# Mutating a minibinder against a fructose transporter IIA subunit

The target, PTS system fructose-specific transporter subunit IIA from Acholeplasma: MKLLQLEHIEFDVTVENKDALFTYLANKLYDLNRVTGANEIKEALLKREKDISTGVGDGIGIPHTKDSSVLFPTVLYLRLKEVVPYEALDGISVKDVFCIVMPTSYNKEHLVILSKIAQALLDETKAKLIRTEENKEVVFEALKKEIMSVWN

The starting binder, 81 residues long: MEKKDFKKMSKEELEKFMKEVESEFKKLLKKLKESGDEDDVEEKVSEIPQFLHLAMKRLARKNGLKVEYDYERYSFKVEPQ

Predicted starting complex, target first:
């Protein structure tokens, strides 16, 4: 199973608040057969989120966790229709969500993926492409390029 | 929306905020160690400092500043850019 697939990218996602966002992520992962249970992965994501917010700033959230419910390493990218309050470190509501989930059998691979995504989003040209391009396949290829050195 | 307010943090304001972030992580780490779950502590120590470094690097860059992180002391150092 590939880390990132075209169907892992969704645009114009509507959720009312942070809890609904985490429910959406968990249900998406479950529907894609990436996890054994939606409730389990939601709780794992929330447990990490409660430690210290995964809102890195500038409207970007990177919820991430390792959990025994995860069958396959997975990255999701959601572009929200409306911003969602997230308690991000810079106080800005989140509009772009990069979710990273990893089986517990993996070691530090989720940190490398997180670093690659965060590094790409510091580059203004790459960030503009990933966050504003309307062609989903172009966004998919751009994201895949950034995280490919970690996977395959 | 008040995102422009964060773009105008001085070096001193950023240093103060980063000290608060350092304190929050050290409190979390103490709490985790007291739980006795050594695997959970190892996971969080391997992950959260890297995440905080990346987040504070983004915040510093938006304010025209640079930040370094000491992974042994869990502390930030803000530098001019």
């Amino acid at each position: 199973m590939k880390l990132l697939q075209l169907e892992h990218i969704e645009f114009d996602v509507t959720v009312e608040n942070k809890d609904a966002l985490f429910t959406y992520l968990a249900n998406k992962l479950y529907d894609l057969n990436r996890v054994t249970g939606a409730n389990e992965i939601k709780e794992a994501l929330l447990k990490r989120e409660k430690d210290i917010s995964t809102g890195v700033g500038d409207g970007i959230g990177i919820p991430h966790t390792k959990d025994s419910s995860v069958l396959f390493p997975t990255v999701l990218y959601l572009r929200l229709k409306e911003v969602v309050p997230y308690e991000a470190l810079d106080g800005i509501s989140v509009k772009d969500v990069f979710c990273i989930v990893m089986p517990t059998s993996y070691n530090k691979e989720h940190l490398v993926i997180l670093s690659k995504i965060a590094q790409a989003l510091l580059d203004e040209t790459k960030a503009k492409l990933i966050r504003t391009e309307e062609n989903k396949e172009v966004v998919f290829e751009a994201l895949k390029k950034e995280i490919m050195s970690v996977w395959n | 929306m008040e995102k422009k307010d964060f773009k105008k943090m001085s070096k001193e304001e950023l240093e103060k905020f980063m000290k608060e972030v350092e304190s929050e992580f050290k409190k979390l780490l103490k709490k985790l160690k007291e739980s006795g779950d050594e695997d959970d502590v190892e996971e969080k120590v391997s992950e959260i400092p890297q995440f905080l470094h990346l987040a504070m690097k983004r915040l510093a860059r938006k304010n025209g500043l640079k930040v370094e992180y000491d992974y042994e002391r869990y502390s930030f150092k803000v530098e001019p850019q």

The site includes a target stretch from R48 to D58, the strand residue H64, a loop around L89 and a largely nonpolar helical surface from L111 to L122. Binder helix 1 rests against target D51, I52 and L89, while helix 2 runs from target R48 and H64 across V56 to D58 and L122.

Every structure and binding outcome here is computed, not measured. Each variant is built on the current lead, initially the starting binder, and compared with it. Mutations always refer to the binder.

## F25Q + E47A + R58V

The F25Q + E47A + R58V variant is predicted to bind far more weakly than the starting design. In that design, binder F25 lies against target I52, binder E47 pairs with target R48 and H64, and binder R58 forms a salt bridge with target D58. The replacements give up an aromatic ring and both charges. No reliable complex emerges, so the losses cannot be separated.

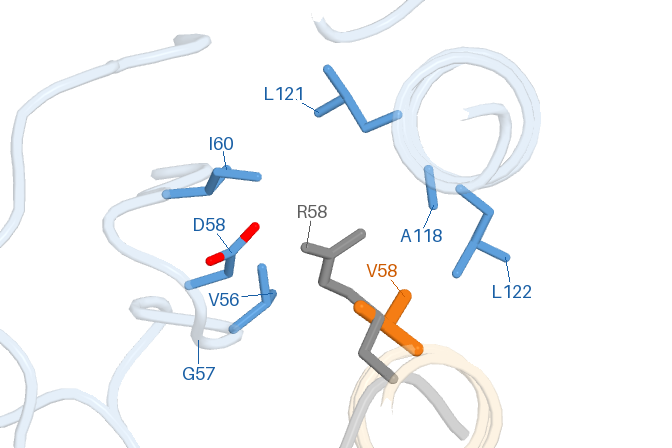
R58V near target V56, D58 and L122, with the old side chain gray, the new one orange and target residues blue. In every panel, a dashed line is a polar contact in that particular model; a bond that most other predictions lack is treated as absent in the text.

## L28R + E47D

Consider L28R + E47D, which is predicted to hurt binding. The shorter binder D47 preserves the bonds to target R48 and H64. Binder R28, however, leaves target D51 and I52 for L89 and the backbone of E87. The pose shifts, and binder L52 also loses target I52. Putting a charge in place of a packing leucine is the likelier cause.

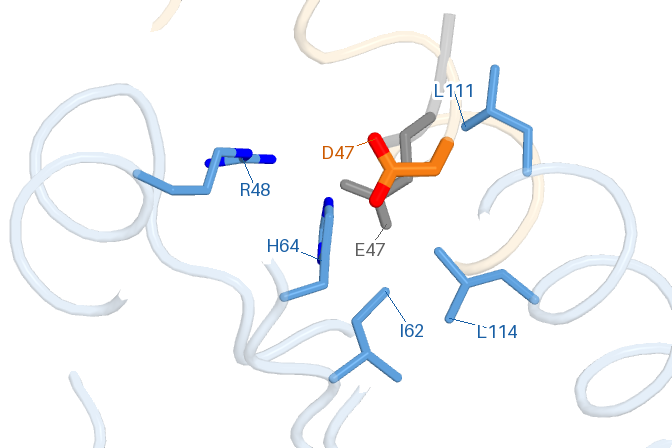
E47D near target R48, H64 and L111, with the old binder laid onto the new pose.

## K3L + F51L + L54F

The model's verdict on K3L + F51L + L54F is improved binding. On helix 2, binder L51 keeps target T54, V56 and H64 but releases S53 and L114. Binder F54 gives up target S115, retains A118 and adds V56, I62 and L122, a nonpolar patch that plausibly suits a broad ring. Binder position 3 makes no lasting contact either way. All three mutations enter the current lead.

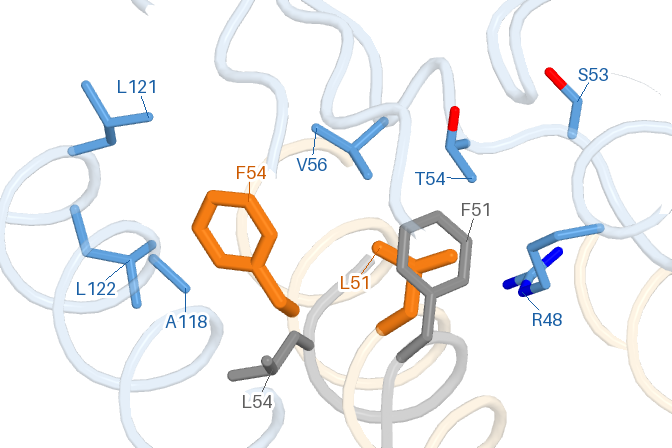
F51L and L54F near target T54, V56, A118 and L122.

## F25V + A55H

The F25V + A55H variant is expected to be a much weaker binder than the current lead, and its placement is uncertain. Valine shortens the side chain that reached target I52. Histidine adds polar bulk where binder A55 sat against target V56. A gap at one position or crowding at the other could be responsible.

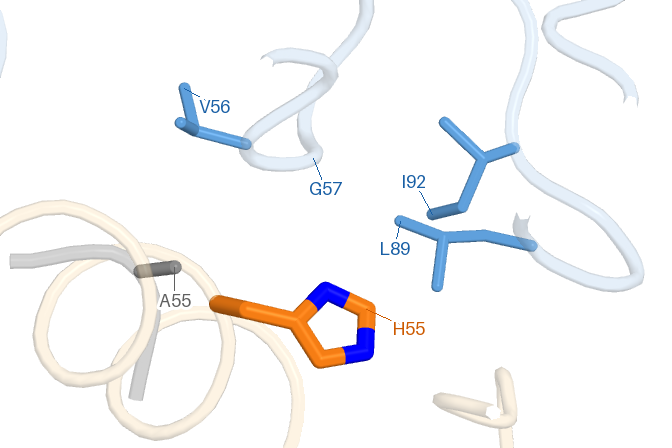
A55H near target V56, G57 and L89.

## I48N + R61E

Take I48N + R61E, which sharply reduces predicted binding. In the current lead, binder I48 packs against target R48 and I52, and binder R61 donates a hydrogen bond to the backbone of target L122. Asparagine offers less nonpolar surface, and glutamate cannot normally donate that bond. The model finds no convincing arrangement for the proteins.

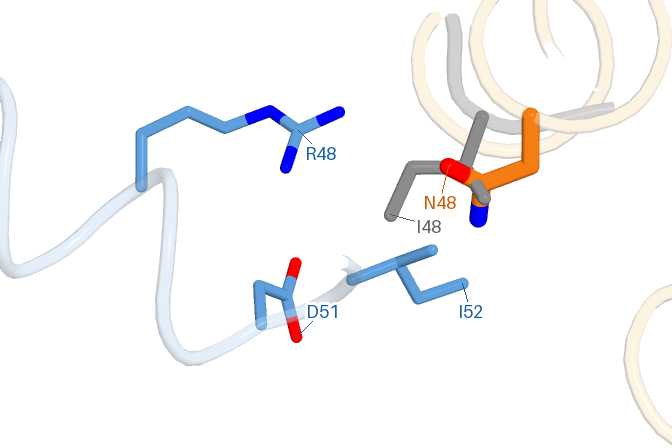
I48N near target R48, D51 and I52.

## F6L + K62L

For F6L + K62L, the model gives severely impaired binding. Binder F6 only grazes target D90 and I92, whereas binder K62 forms a salt bridge with target D58. Neither leucine holds a steady contact. Losing the charge pair is the more evident cost, although F6L may contribute.

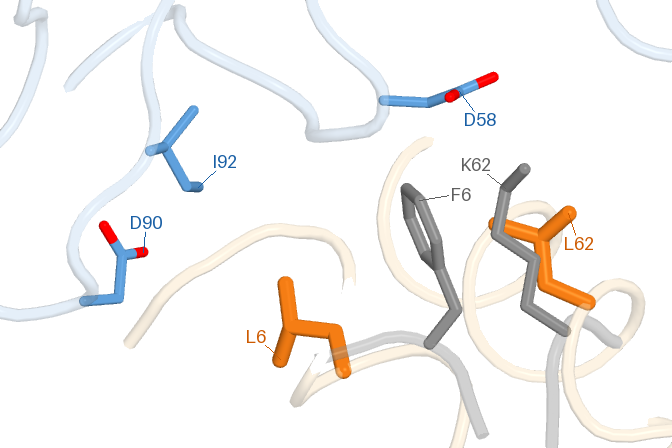
F6L and K62L with target D58, D90 and I92.

## K4L + E47H + I48D

The K4L + E47H + I48D variant is predicted to bind far less well, with no dependable pose. Binder K4 had touched target D90. Histidine at binder position 47 removes the acid that paired with target R48, while aspartate at binder position 48 puts a charge where isoleucine met target I52. Either helix mutation could plausibly disrupt the interface.

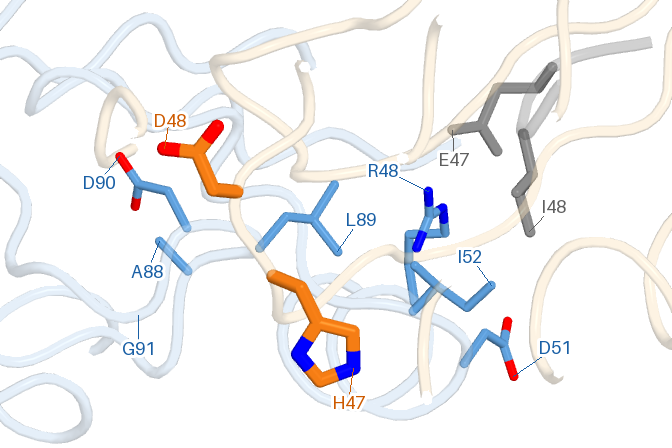
E47H and I48D with target R48, D51 and I52, the variant laid onto the earlier design's pose.

## E47D + Q50L

Now consider E47D + Q50L, which helps predicted binding. Binder D47 keeps the salt bridge to target R48 and the hydrogen bond to H64, but lets go of L111. Binder L50 settles against that target leucine, which Q50 had only brushed. Binder F54 also gains target L121, although the salt bridge from binder K44 to target D51 disappears.

Better nonpolar packing may explain the gain. Both mutations are carried forward, and D47's presence here suggests that L28R caused the earlier setback.

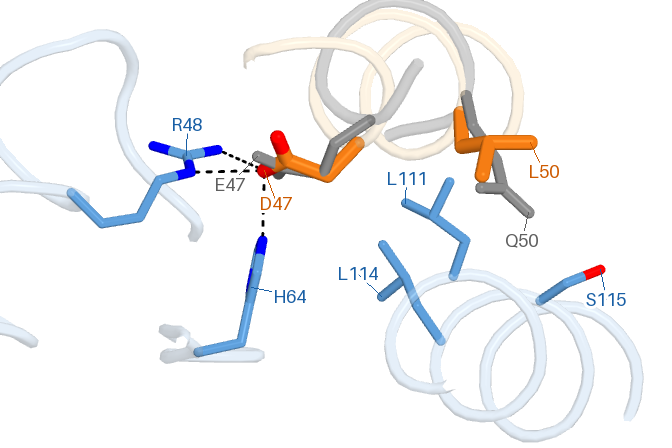
E47D and Q50L near target R48, H64, L111 and L114.

## E2K + L28A

The calculation for E2K + L28A indicates greatly impaired binding and leaves the complex unresolved. Binder E2 has no stable partner on the target, but binder L28 covers target D51 and I52. Trimming that leucine to a methyl group is the more direct explanation, though the charge reversal may also matter.

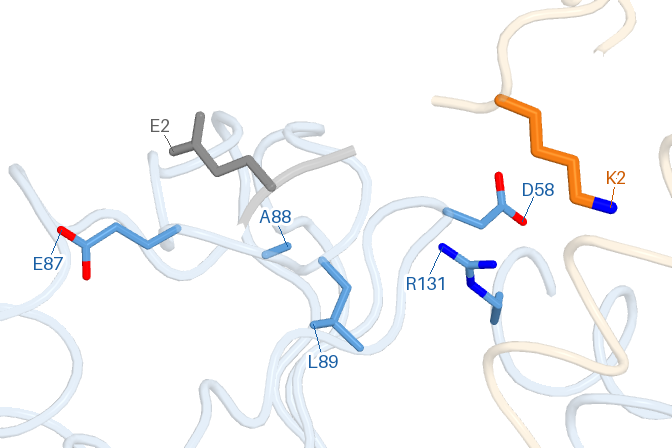
E2K with target D58, E87 and R131, the variant laid onto the earlier design's pose.

## M1K + I48F

The M1K + I48F variant is a far weaker binder by prediction, and no trustworthy pose is found. Binder M1 has no regular target contact, which points toward I48F. Phenylalanine is nonpolar like isoleucine, but its larger, flat ring may not fit against target R48 and I52.

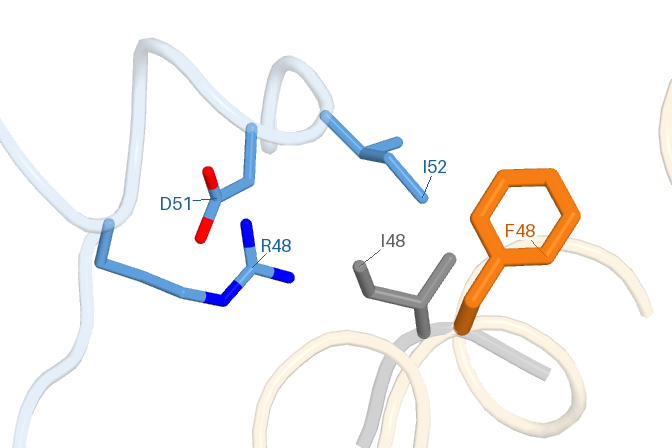
I48F near target R48, D51 and I52.

## F25L + R61M

Turn to F25L + R61M, which is expected to weaken binding. Binder L25 scarcely reaches target I52, against which phenylalanine packed. Binder M61 touches target L122 but loses the hydrogen bond to its backbone. Both mutations thus give up something, and either may account for the decline.

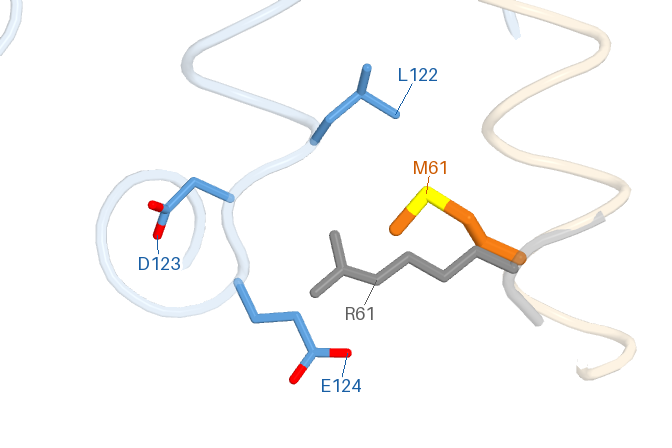
R61M near target L122, D123 and E124.

## F25Y + D47N + L50R

Modelling F25Y + D47N + L50R gives much poorer binding, without a credible complex. Tyrosine adds a hydroxyl to the ring beside target I52. Asparagine resembles aspartate in shape but cannot form the salt bridge with target R48. Arginine brings charge to the contact with target L111. Any of these could be costly.

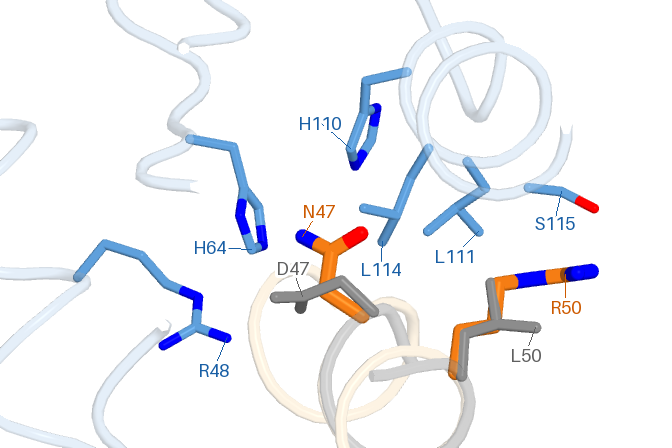
D47N and L50R near target R48, H64 and L111.

## E24K + L28A + S75T

The E24K + L28A + S75T variant is predicted to bind much more weakly. Binder E24 only skims target I52, and binder S75, on a strand, has no lasting contact. Binder L28's packing on target D51 and I52 is lost, and none of the new residues engages the target steadily. This second decline with L28A strengthens the case for leucine.

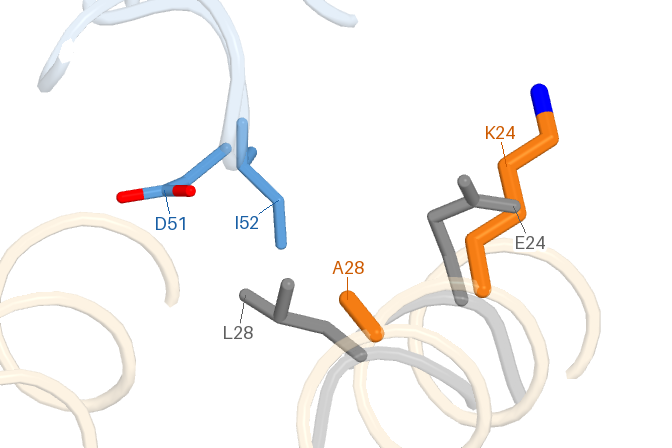
L28A and E24K near target D51 and I52.

## R58M + R61Q

Consider R58M + R61Q, which is predicted to help binding. Binder R58 had a salt bridge with target D58 and a hydrogen bond to the L121 backbone, but lay near the like-charged target R131. Binder M58 gives up those bonds, keeps target L122 and adds V56, G57 and I60. Binder Q61 preserves the hydrogen bond to the target L122 backbone, and binder K62 still pairs with target D58.

Added packing and reduced repulsion may outweigh the lost bonds. Both mutations join the current lead.

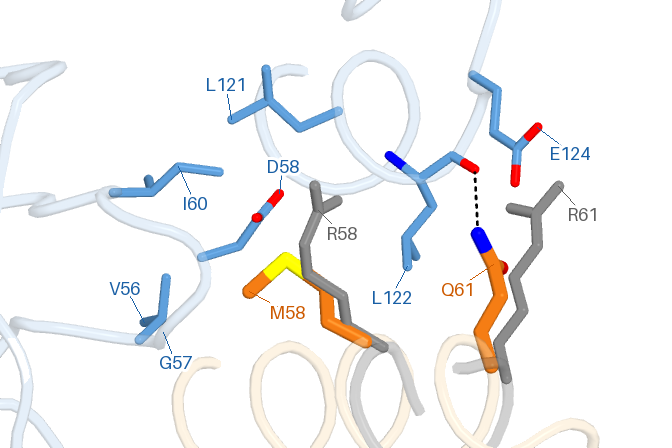
R58M and R61Q near target V56, G57, I60 and L122.

## M58F + K62N

The computed result for M58F + K62N is impaired binding. Binder F58 retains target I60 and L122 but trades V56 and G57 for D58 and L121. Binder N62 makes only glancing contact with target D58, and the salt bridge is gone. That loss echoes K62L, although the rigid ring may also fit less well than methionine.

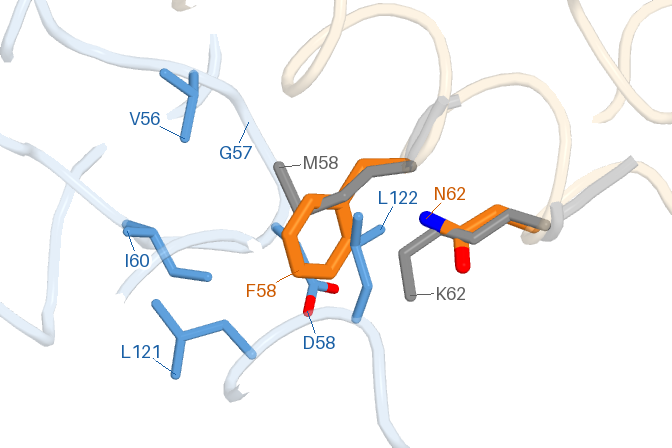
M58F and K62N near target V56, D58, I60 and L122.

## L29A + M58R

The L29A + M58R variant is expected to bind far more weakly, and its pose is unreliable. Arginine replaces the methionine lying on target V56, G57, I60 and L122, yet earlier leads accommodated it. Binder L29 has no steady target contact, so the contacts do not explain so large a drop. L29A may disturb the binder's own fold.

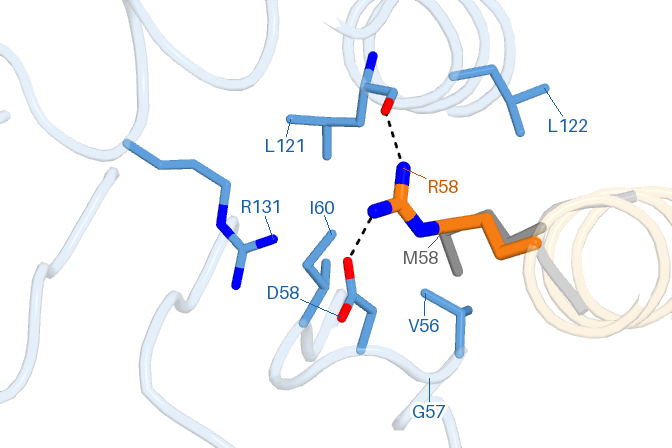
M58R near target V56, D58, L122 and R131.

## F17Y + E24L

Take F17Y + E24L, which leaves predicted binding about the same. Binder Y17 exchanges packing on target L89 for a hydrogen bond to its backbone. Binder L24 packs against target I52, which glutamate hardly reached. These new contacts bring no clear net benefit, and the current lead stands.

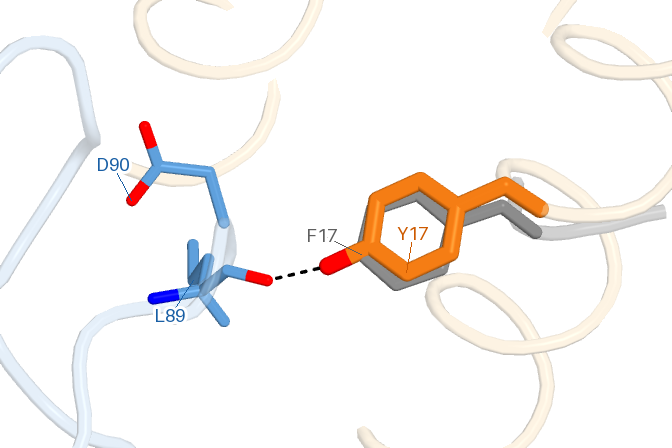
F17Y near target L89 and D90.

## What the target wants from a binder

The best design carries K3L + E47D + Q50L + F51L + L54F + R58M + R61Q. It has a confidently modelled interface and far better predicted binding than the starting design.

Its sequence: MELKDFKKMSKEELEKFMKEVESEFKKLLKKLKESGDEDDVEEKVSDIPLLLHFAMKMLAQKNGLKVEYDYERYSFKVEPQ

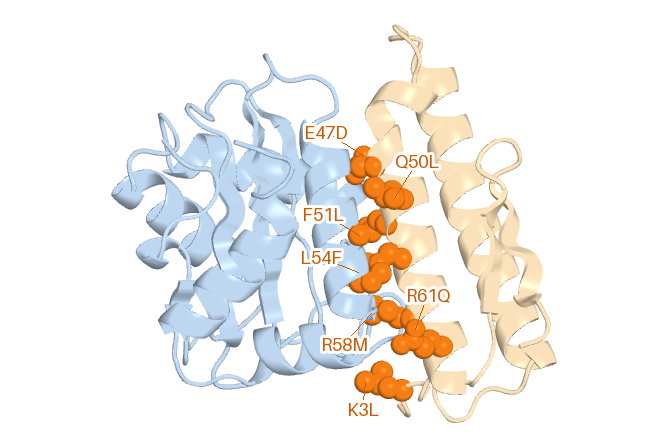
The whole final complex, with the target pale blue, the binder pale orange and side chains that differ from the start as orange spheres.

Because the mutations come in groups, individual preferences remain inferences. The predictions favor a nonpolar face on binder helix 2: L50 against target L111 and L114, L51 and a small A55 against target V56, aromatic F54 across target V56, I62, A118, L121 and L122, and flexible M58 beside target I60. Binder F25, L28, I48 and L52 gather around target I52, while binder position 17 appears to accept phenylalanine or tyrosine at target L89.

They also favor polar anchors along that face: an acid at binder position 47 for target R48 and H64, a hydrogen-bond donor at binder position 61 for the target L122 backbone, and lysine at binder position 62 for target D58.

The changes to avoid, according to the predictions, are removing those anchors, enlarging binder A55, charging binder position 50 and replacing binder F25, L28 or I48. Even nonpolar substitutes at those last positions appear only in variants with weaker predicted binding, suggesting that the surface around target I52 selects for shape as well as hydrophobicity.